# Substitutions in a nanobody against a YlxR family protein

The target is a YlxR family protein from Mogibacterium.

Target sequence: MKDRRTPMRRCIGCRESFPQNQLIRLTLHDEAIHVDRDGKSPGRGVYLCKNPECIEKARKSRAFQRNYKREIKMEITDAAFDEASAFVKEVVNGEEGI

Starting nanobody, numbered sequentially along the chain: QVQLVESGGGSVQAGGSLRLSCAASGSRFGELTVAWFRQAPGKGREGVAVIWGDPYYADAVKGRFTISQDNAKNTLYLQMNSLKPEDTAMYYCAAAVFVRSPSRIFNEDSYDYWGQGTQVTVSS

In silico complex, binder last:
Amino acid sequence: MKDRRTPMRRCIGCRESFPQNQLIRLTLHDEAIHVDRDGKSPGRGVYLCKNPECIEKARKSRAFQRNYKREIKMEITDAAFDEASAFVKEVVNGEEGI
Amino acid sequence: QVQLVESGGGSVQAGGSLRLSCAASGSRFGELTVAWFRQAPGKGREGVAVIWGDPYYADAVKGRFTISQDNAKNTLYLQMNSLKPEDTAMYYCAAAVFVRSPSRIFNEDSYDYWGQGTQVTVSS
């Protein structure tokens, strides 16, 4: 069988590696960091586990600044972590109807 | 809340084929780890196939079963070919938000959401 394995990426929170499509991808562009919901957002991706513990570990360790190797305002990184946390909740809750 | 409903079970003679479906609602289905488990009479529930990035299979079904996922339809499938009497079981769809280890993808304790099951009976 030809091996078409999904690429492995490292979570910036726990530093363990997982298949890319099992992680939250975030990108920095236009001076903001956003969750990449469709895989098409421009910029270099960083990745987080879909769990609150890894998100908070990454927040406490200033993981975006470390991984992008630049100073980034805390309001920008906090907004990104909040978006990631909301995304995890959306995965399990989805749209439950109005 | 994630809800899973299996269908497609039935009776078939050995060597036959069946295709199971699992309809999902209440979630972003494409973001979940999804799996098929089965429980034969008198046995514990065992993993059959899992999508964790790529598909993975229990040894007993490799080459015969194919797991696939259609995110546009929020549906997980299990194509079962070359069925054997040993495949007789209740088949369950399962899902988790995140499974941290490849060694745990076939562990039923890794999965938080389960369907009610669909029966597959393979006669000799």
């Amino acid at each position: 069988m030809k091996d078409r394995r999904t690429p492995m990426r490292r979570c910036i929170g726990c530093r363990e590696s997982f298949p890319q499509n099992q992680l939250i991808r975030l990108t920095l562009h236009d001076e903001a960091i956003h969750v990449d919901r469709d895989g098409k957002s421009p910029g270099r991706g960083v990745y987080l586990c879909k769990n609150p513990e890894c998100i908070e570990k990454a927040r406490k360790s200033r993981a975006f600044q470390r991984n992008y190797k630049r100073e980034i305002k805390m309001e920008i990184t906090d907004a990104a972590f909040d978006e990631a946390s909301a995304f995890v909740k959306e995965v399990v809750n989805g749209e439950e109807g109005i | 809340q994630v809800q899973l409903v299996e269908s497609g079970g039935g009776s078939v003679q050995a060597g036959g084929s069946l295709r199971l479906s699992c309809a999902a609602s209440g979630s972003r289905f494409g973001e979940l780890t999804v799996a098929w488990f089965r429980q034969a009479p008198g046995k514990g529930r065992e993993g059959v196939a899992v999508i964790w990035g790529d598909p993975y299979y229990a040894d007993a079904v490799k080459g015969r079963f194919t797991i696939s996922q259609d995110n546009a339809k929020n549906t997980l499938y299990l194509q079962m070919n070359s069925l054997k009497p040993e495949d007789t079981a209740m088949y369950y769809c399962a899902a988790a938000v995140f499974v941290r280890s490849p060694s745990r993808i076939f562990n039923e304790d890794s999965y938080d959401y389960w369907g009610q099951g669909t029966q597959v009976t393979v006669s000799s």

All structures and effects on binding described here come from computational prediction, not laboratory measurement.

## CDR1 and CDR3 around target Val91 and Gln22

If the binder undergoes S27Q+L32I, its complex with the target is predicted to form less readily. In CDR1, Gln27 improves on serine's faint contacts by packing on target Val91 and hydrogen-bonding to its backbone. However, Ile32 only grazes that valine, where leucine rested against it, and binder Arg28 stops packing on target Phe87 and Glu90. The lost packing may outweigh the new bond, and the starting design remains the running best.

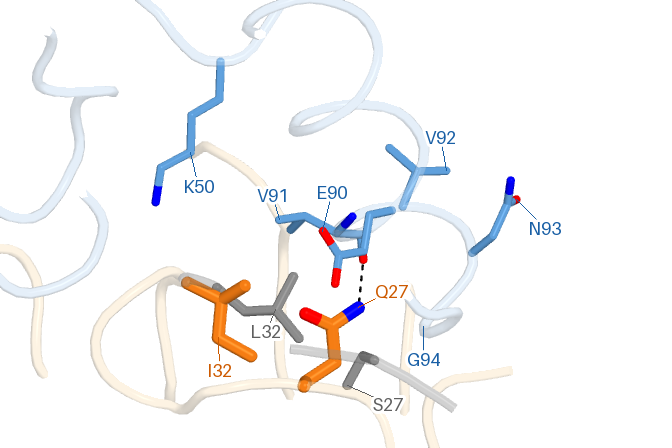
S27Q+L32I near target Val91 and Val92, with old side chains in gray, new ones in orange and target residues in blue. The close-ups each come from a single predicted structure, whose polar contacts are dashed; the text goes by what most predictions agree on, which may be fewer bonds.

Relative to the running best, T33E+F98W makes the predicted interaction much weaker, with no reliable bound structure. Binder Thr33 normally hydrogen-bonds to target Gln22, while Phe98 in CDR3 sits among target Phe18, Gln22, Leu23, Cys49 and Lys50. Tryptophan may be too large for this pocket, or glutamate unsuited to the neighboring site.

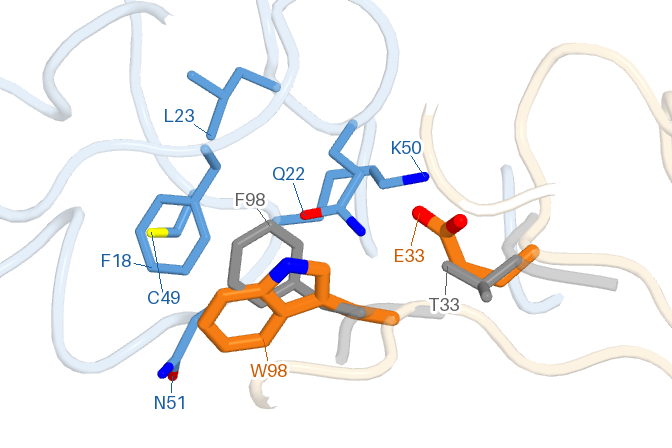
T33E+F98W with target Phe18, Gln22, Leu23 and Cys49.

E31F+R100G+D112N leaves predicted binding about unchanged and is not retained. Binder Phe31 gives up glutamate's salt bridge to target Lys50 but keeps the backbone hydrogen bond to it and the packing on Phe87 and Val91. In CDR3, Gly100 loses most of arginine's contact with target Phe18, and position 112 makes no lasting contact either way. The Lys50 salt bridge seems dispensable, although gains and losses could be cancelling.

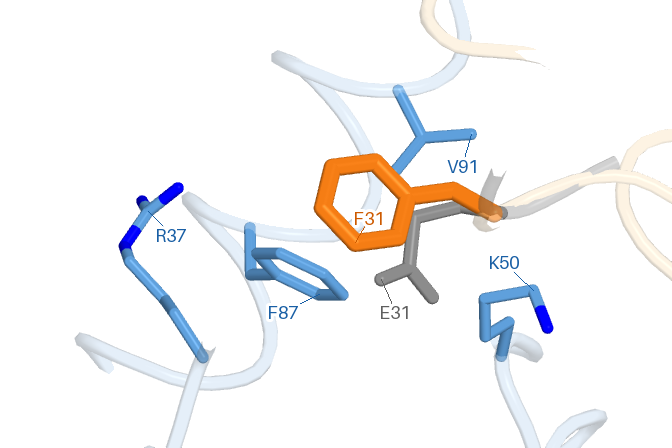
E31F with target Lys50, Phe87 and Val91.

The G30S+E31Y variant is predicted to bind better and becomes the running best. Binder Tyr31 also trades away the salt bridge, keeping the backbone bond to target Lys50 and packing on Phe87 and Val91, a hydrophobic helix surface that plausibly suits a ring. Ser30 only brushes target Asn21. In CDR3, Val97 and Tyr113 gain hydrogen bonds involving target Lys50 and Val92, respectively. Neither substitution can take the credit alone.

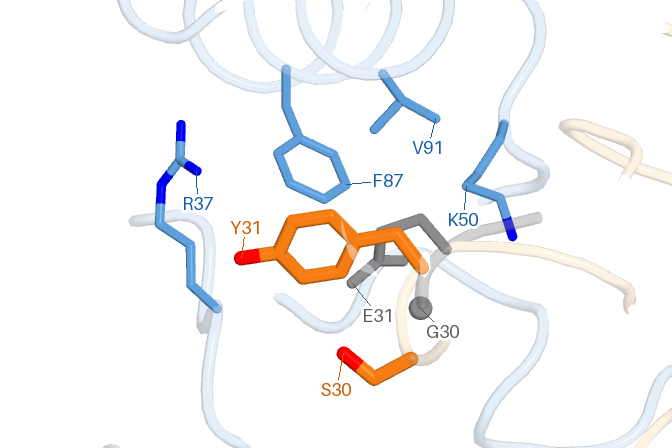
G30S+E31Y with target Arg37, Lys50, Phe87 and Val91.

## CDR2 and CDR3 around target Phe18 and Pro19

With W52M+R100Y, the complex is expected to form far less readily, and no dependable pose emerges. In the running best, CDR2's Trp52 lies against target Pro19 and Gln22, while binder Arg100 packs on target Phe18 and forms a salt bridge with Glu16. Methionine lacks the broad, flat ring and tyrosine lacks the charge, so either loss could matter.

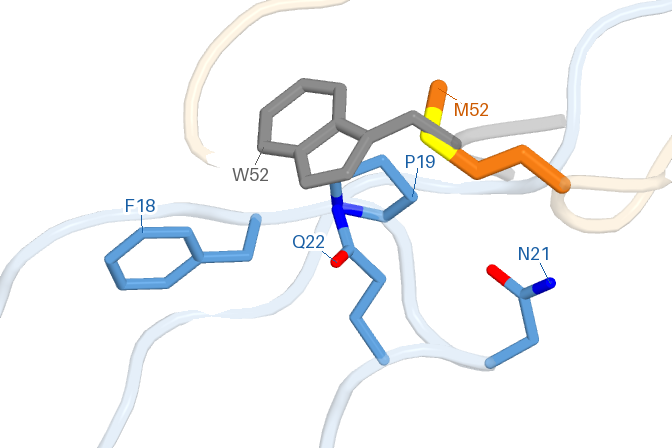
W52M with target Pro19 and Gln22.

Compared with the running best, L32N+F98G makes the modelled interaction much weaker, again without a credible bound structure. Binder Leu32 makes only light contact with target Gln22 and Val91 at this stage. The likelier cause is Gly98, which has no side chain to fill the pocket lined by target Phe18, Leu23 and Cys49.

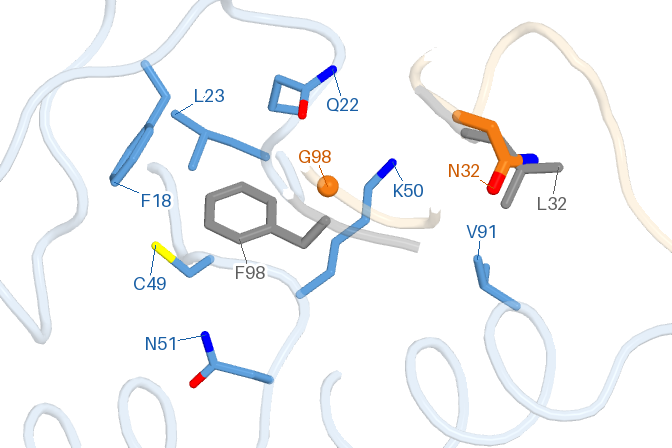
L32N+F98G with target Phe18, Leu23, Cys49 and Val91.

W52L+G53S greatly weakens predicted binding and leaves the nanobody without a trustworthy placement. Leucine offers target Pro19 and Gln22 less surface than tryptophan does. Serine adds a side chain where binder Gly53 brings its backbone close enough to hydrogen-bond with target Thr6.

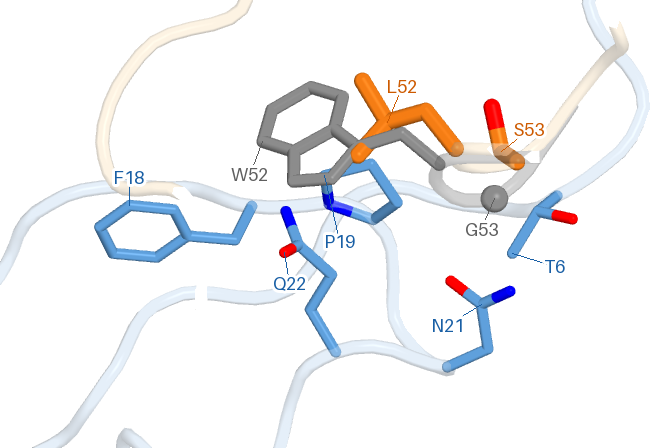
W52L+G53S with target Thr6, Pro19 and Gln22.

The I51R+G53S variant is dropped, as it is predicted to bind far worse. Binder Ser53 keeps the backbone bond to target Thr6 and adds packing on Pro19, while Arg51 loses isoleucine's faint contact with target Gln22. Binder Trp52 gains backbone bonds, but Asp54 loses its bond to the target Thr6 backbone and Phe98 stops packing on target Lys50. This suggests a shifted loop, caused by either substitution. Since serine permits a pose here, losing Trp52 probably contributed to the previous variant's lack of one.

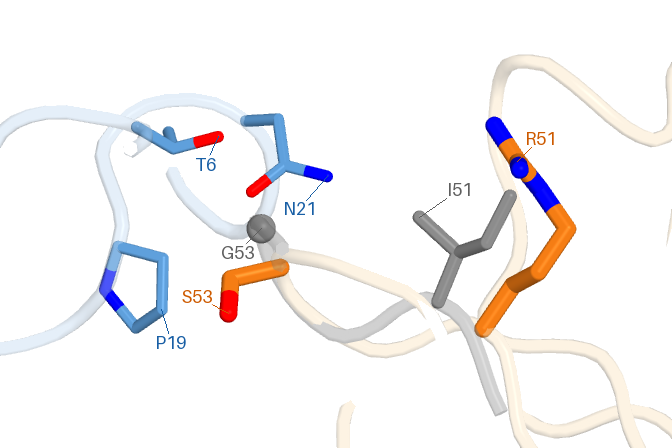
I51R+G53S with target Thr6, Pro19 and Asn21.

If the binder undergoes Y56H+P102E, the complex is predicted to form more readily, making this the running best. Neither position 56 in CDR2 nor 102 in CDR3 contacts the target steadily, before or after. The backbone of binder Gly53 gains a hydrogen bond to target Asn21. An effect on loop shape is possible, but direct contacts do not explain the gain.

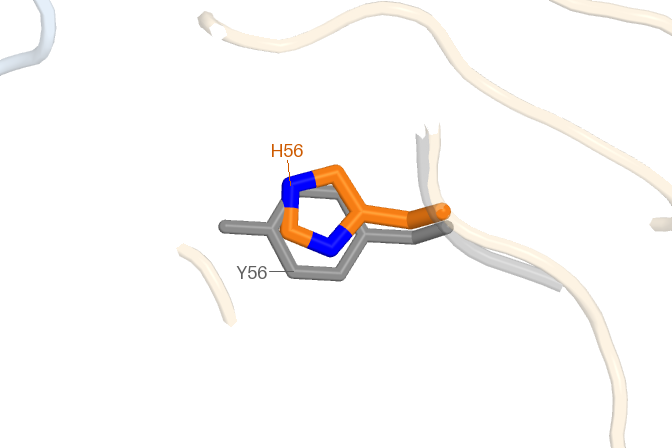
Y56H, with no target residue close enough to be drawn.

## CDR1 and CDR3 around target Lys50 and the C-terminus

Relative to the running best, G26S+R100H+Y113A makes the predicted interaction weaker. Binder Ser26 loses glycine's backbone pairing with target Glu95. His100 rests on target Asn51, giving up arginine's Glu16 salt bridge and Phe18 packing, and Ala113 cannot make tyrosine's hydrogen bond to the target Val92 backbone. A salt bridge between binder Arg28 and target Glu90 apparently fails to compensate.

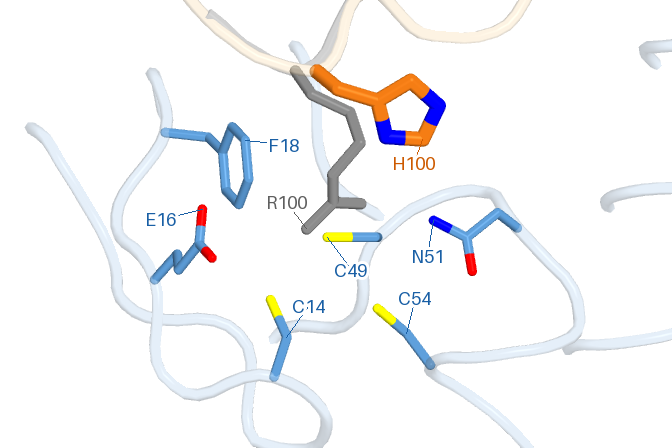
R100H with target Glu16, Phe18 and Asn51.

Y31E+V97T sharply weakens computed binding. Binder Glu31 restores the salt bridge to target Lys50 but loses tyrosine's packing on Phe87. Thr97 in CDR3 keeps valine's contact with target Val92 and loses Val91. Both substitutions make side chains more polar beside a greasy surface, which suggests that covering it matters more than pairing with the lysine.

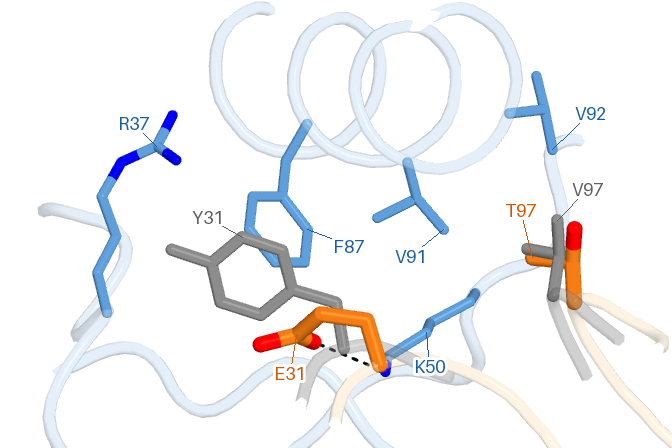
Y31E+V97T with target Lys50, Phe87, Val91 and Val92.

The A96V+F98H+D109A variant is predicted to bind worse and is set aside. Binder positions 96 and 109 have no stable target contact in either form. His98 still packs on target Phe18 and Cys49 but no longer on Gln22, Leu23 or Lys50, and binder Arg100 loses its salt bridge. The smaller, more polar ring seems to fill the pocket incompletely.

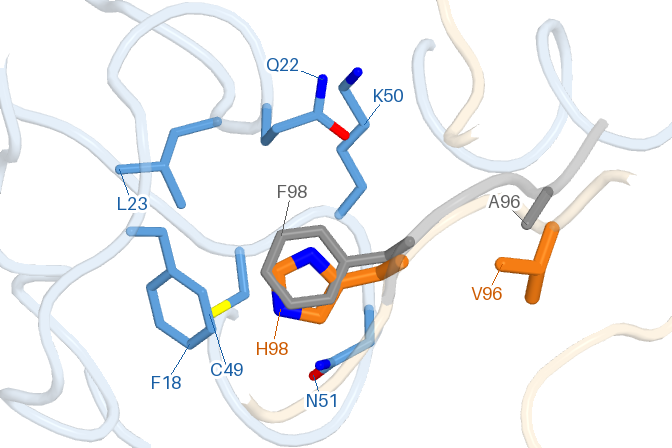
A96V+F98H with target Phe18, Leu23 and Cys49.

With L32M+V97P, the complex is expected to form less readily. Binder Met32 packs on target Val91 more fully than leucine does. Pro97 retains valine's contacts with target Val91 and Val92 and makes a backbone bond to Lys50. Binder Gln1 loses its backbone pairing with target Asn93, but the contacts hardly account for the decline. Proline may constrain CDR3 unfavorably.

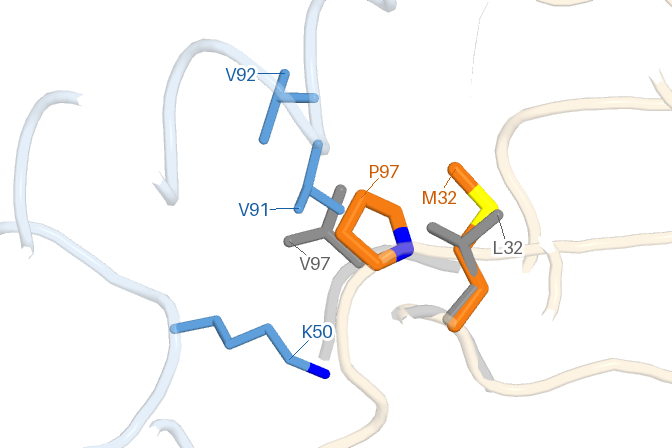
L32M+V97P with target Lys50, Val91 and Val92.

Against the running best, Y31T+P55W makes the modelled interaction weaker. Binder Thr31 keeps the backbone bond to target Lys50 and adds a hydrogen bond to Glu96, but loses tyrosine's packing on Phe87 and Val91. Trp55 in CDR2, like proline, only skims the target's N-terminal stretch, and neighboring Asp54 loses a bond to target Thr6. New bonds to the target's tail do not appear to make up for these losses.

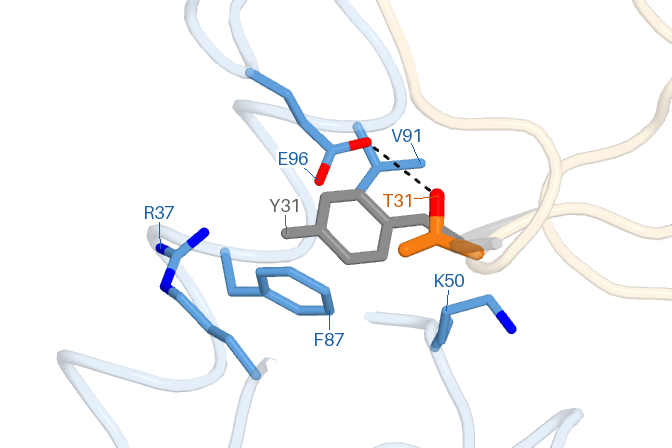
Y31T with target Lys50, Phe87, Val91 and Glu96.

L32F+V34T+D112S strengthens predicted binding and becomes the running best. Binder Phe32 packs on target Val91, which leucine only grazed, while positions 34 and 112 remain without steady contacts. Binder Tyr31 gains a hydrogen bond to target Arg37, and Gly26 and Arg28 engage target Ile98, though Val97 leaves target Val92. The ring may help seat CDR1, but methionine also reached Val91 in a weaker variant, so that contact alone does not ensure a gain.

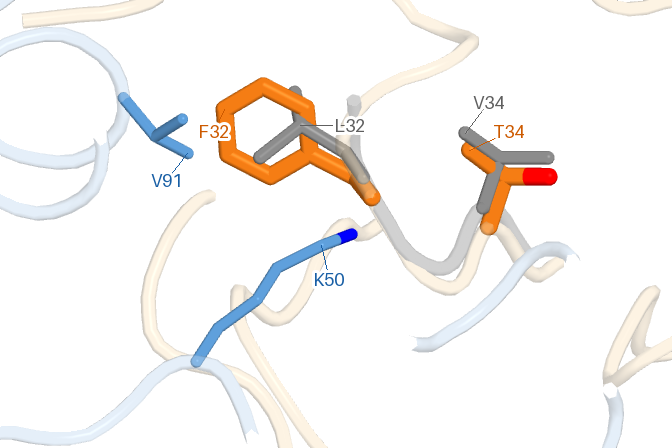
L32F+V34T with target Lys50 and Val91.

The F98K+Y113R variant is predicted to bind far worse and is discarded. Binder Arg113 preserves tyrosine's bond to the target Val92 backbone. Lys98 reaches target Phe18 and Cys49 but loses phenylalanine's other pocket contacts, and binder Arg100 again loses its salt bridge. A positive charge probably fits poorly in a largely nonpolar site beside target Lys50.

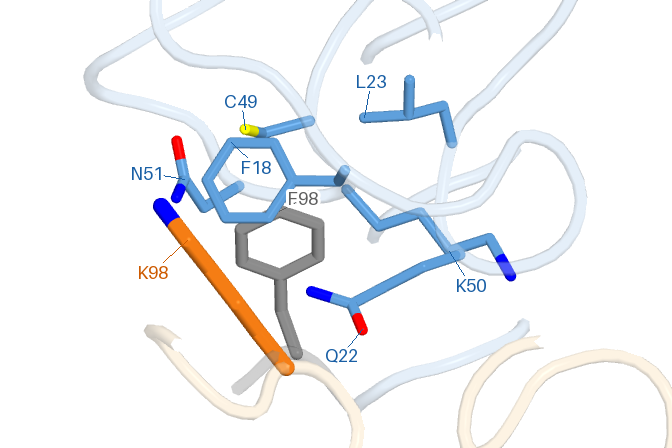
F98K with target Phe18, Leu23, Cys49 and Lys50.

If the binder undergoes Y31S+G53L+F98W, the complex is predicted to form far less readily, with no convincing pose. Ser31 removes the ring that covers target Phe87 and Val91 and bonds to Arg37. Leu53 adds bulk where the binder backbone meets target Thr6 and Asn21, and Trp98 may overfill the pocket by target Phe18. Any of these could be responsible.

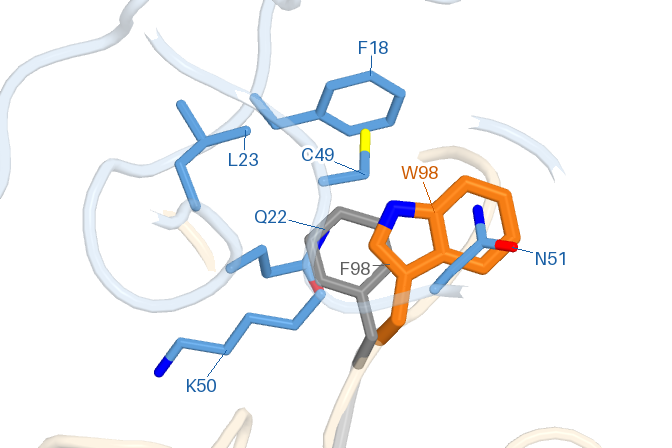
F98W with target Phe18, Gln22, Leu23 and Cys49.

## The whole interface

The best design carries G30S+E31Y+L32F+V34T+Y56H+P102E+D112S. It is predicted to bind far better than the starting nanobody, and its interface is modelled with confidence.

Its sequence: QVQLVESGGGSVQAGGSLRLSCAASGSRFSYFTTAWFRQAPGKGREGVAVIWGDPHYADAVKGRFTISQDNAKNTLYLQMNSLKPEDTAMYYCAAAVFVRSESRIFNEDSYSYWGQGTQVTVSS

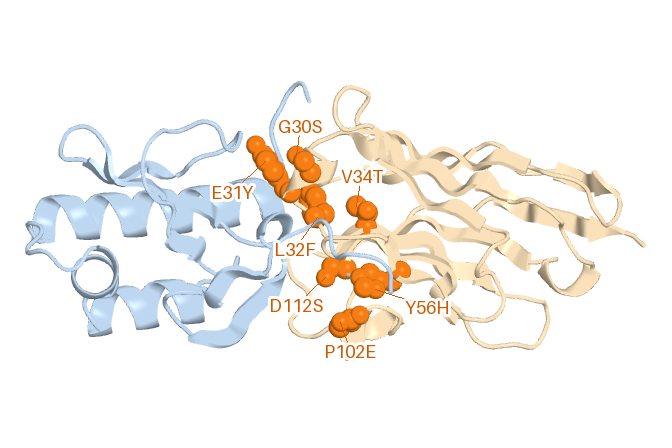
The whole final complex, with the target in pale blue, the binder in pale orange and side chains that differ from the start as orange spheres.

Because substitutions come in groups, the preferences at single positions are inferences. The predictions favor phenylalanine at binder position 98, in the pocket formed by target Phe18, Gln22, Leu23, Cys49 and Lys50. They also favor hydrophobic cover for target Phe87 and Val91, supplied by binder Tyr31, Phe32 and Val97. In CDR2, they favor the broad ring of Trp52 against target Pro19 and Gln22, with glycine at 53 and Asp54 bonding to target Thr6.

Around this core, the favored design keeps hydrogen bonds from binder Thr33 to target Gln22 and from Tyr113 to the target Val92 backbone. Binder Arg100 pairs with target Glu16, and Gly26 bonds to the target's tail.

The predictions argue against larger, smaller or charged residues at binder position 98, aliphatic replacements at 52, any side chain at 53, and threonine or proline at 97. They also disfavor exchanging the ring at 31 for a small polar or acidic side chain, even when that brings an extra hydrogen bond or salt bridge.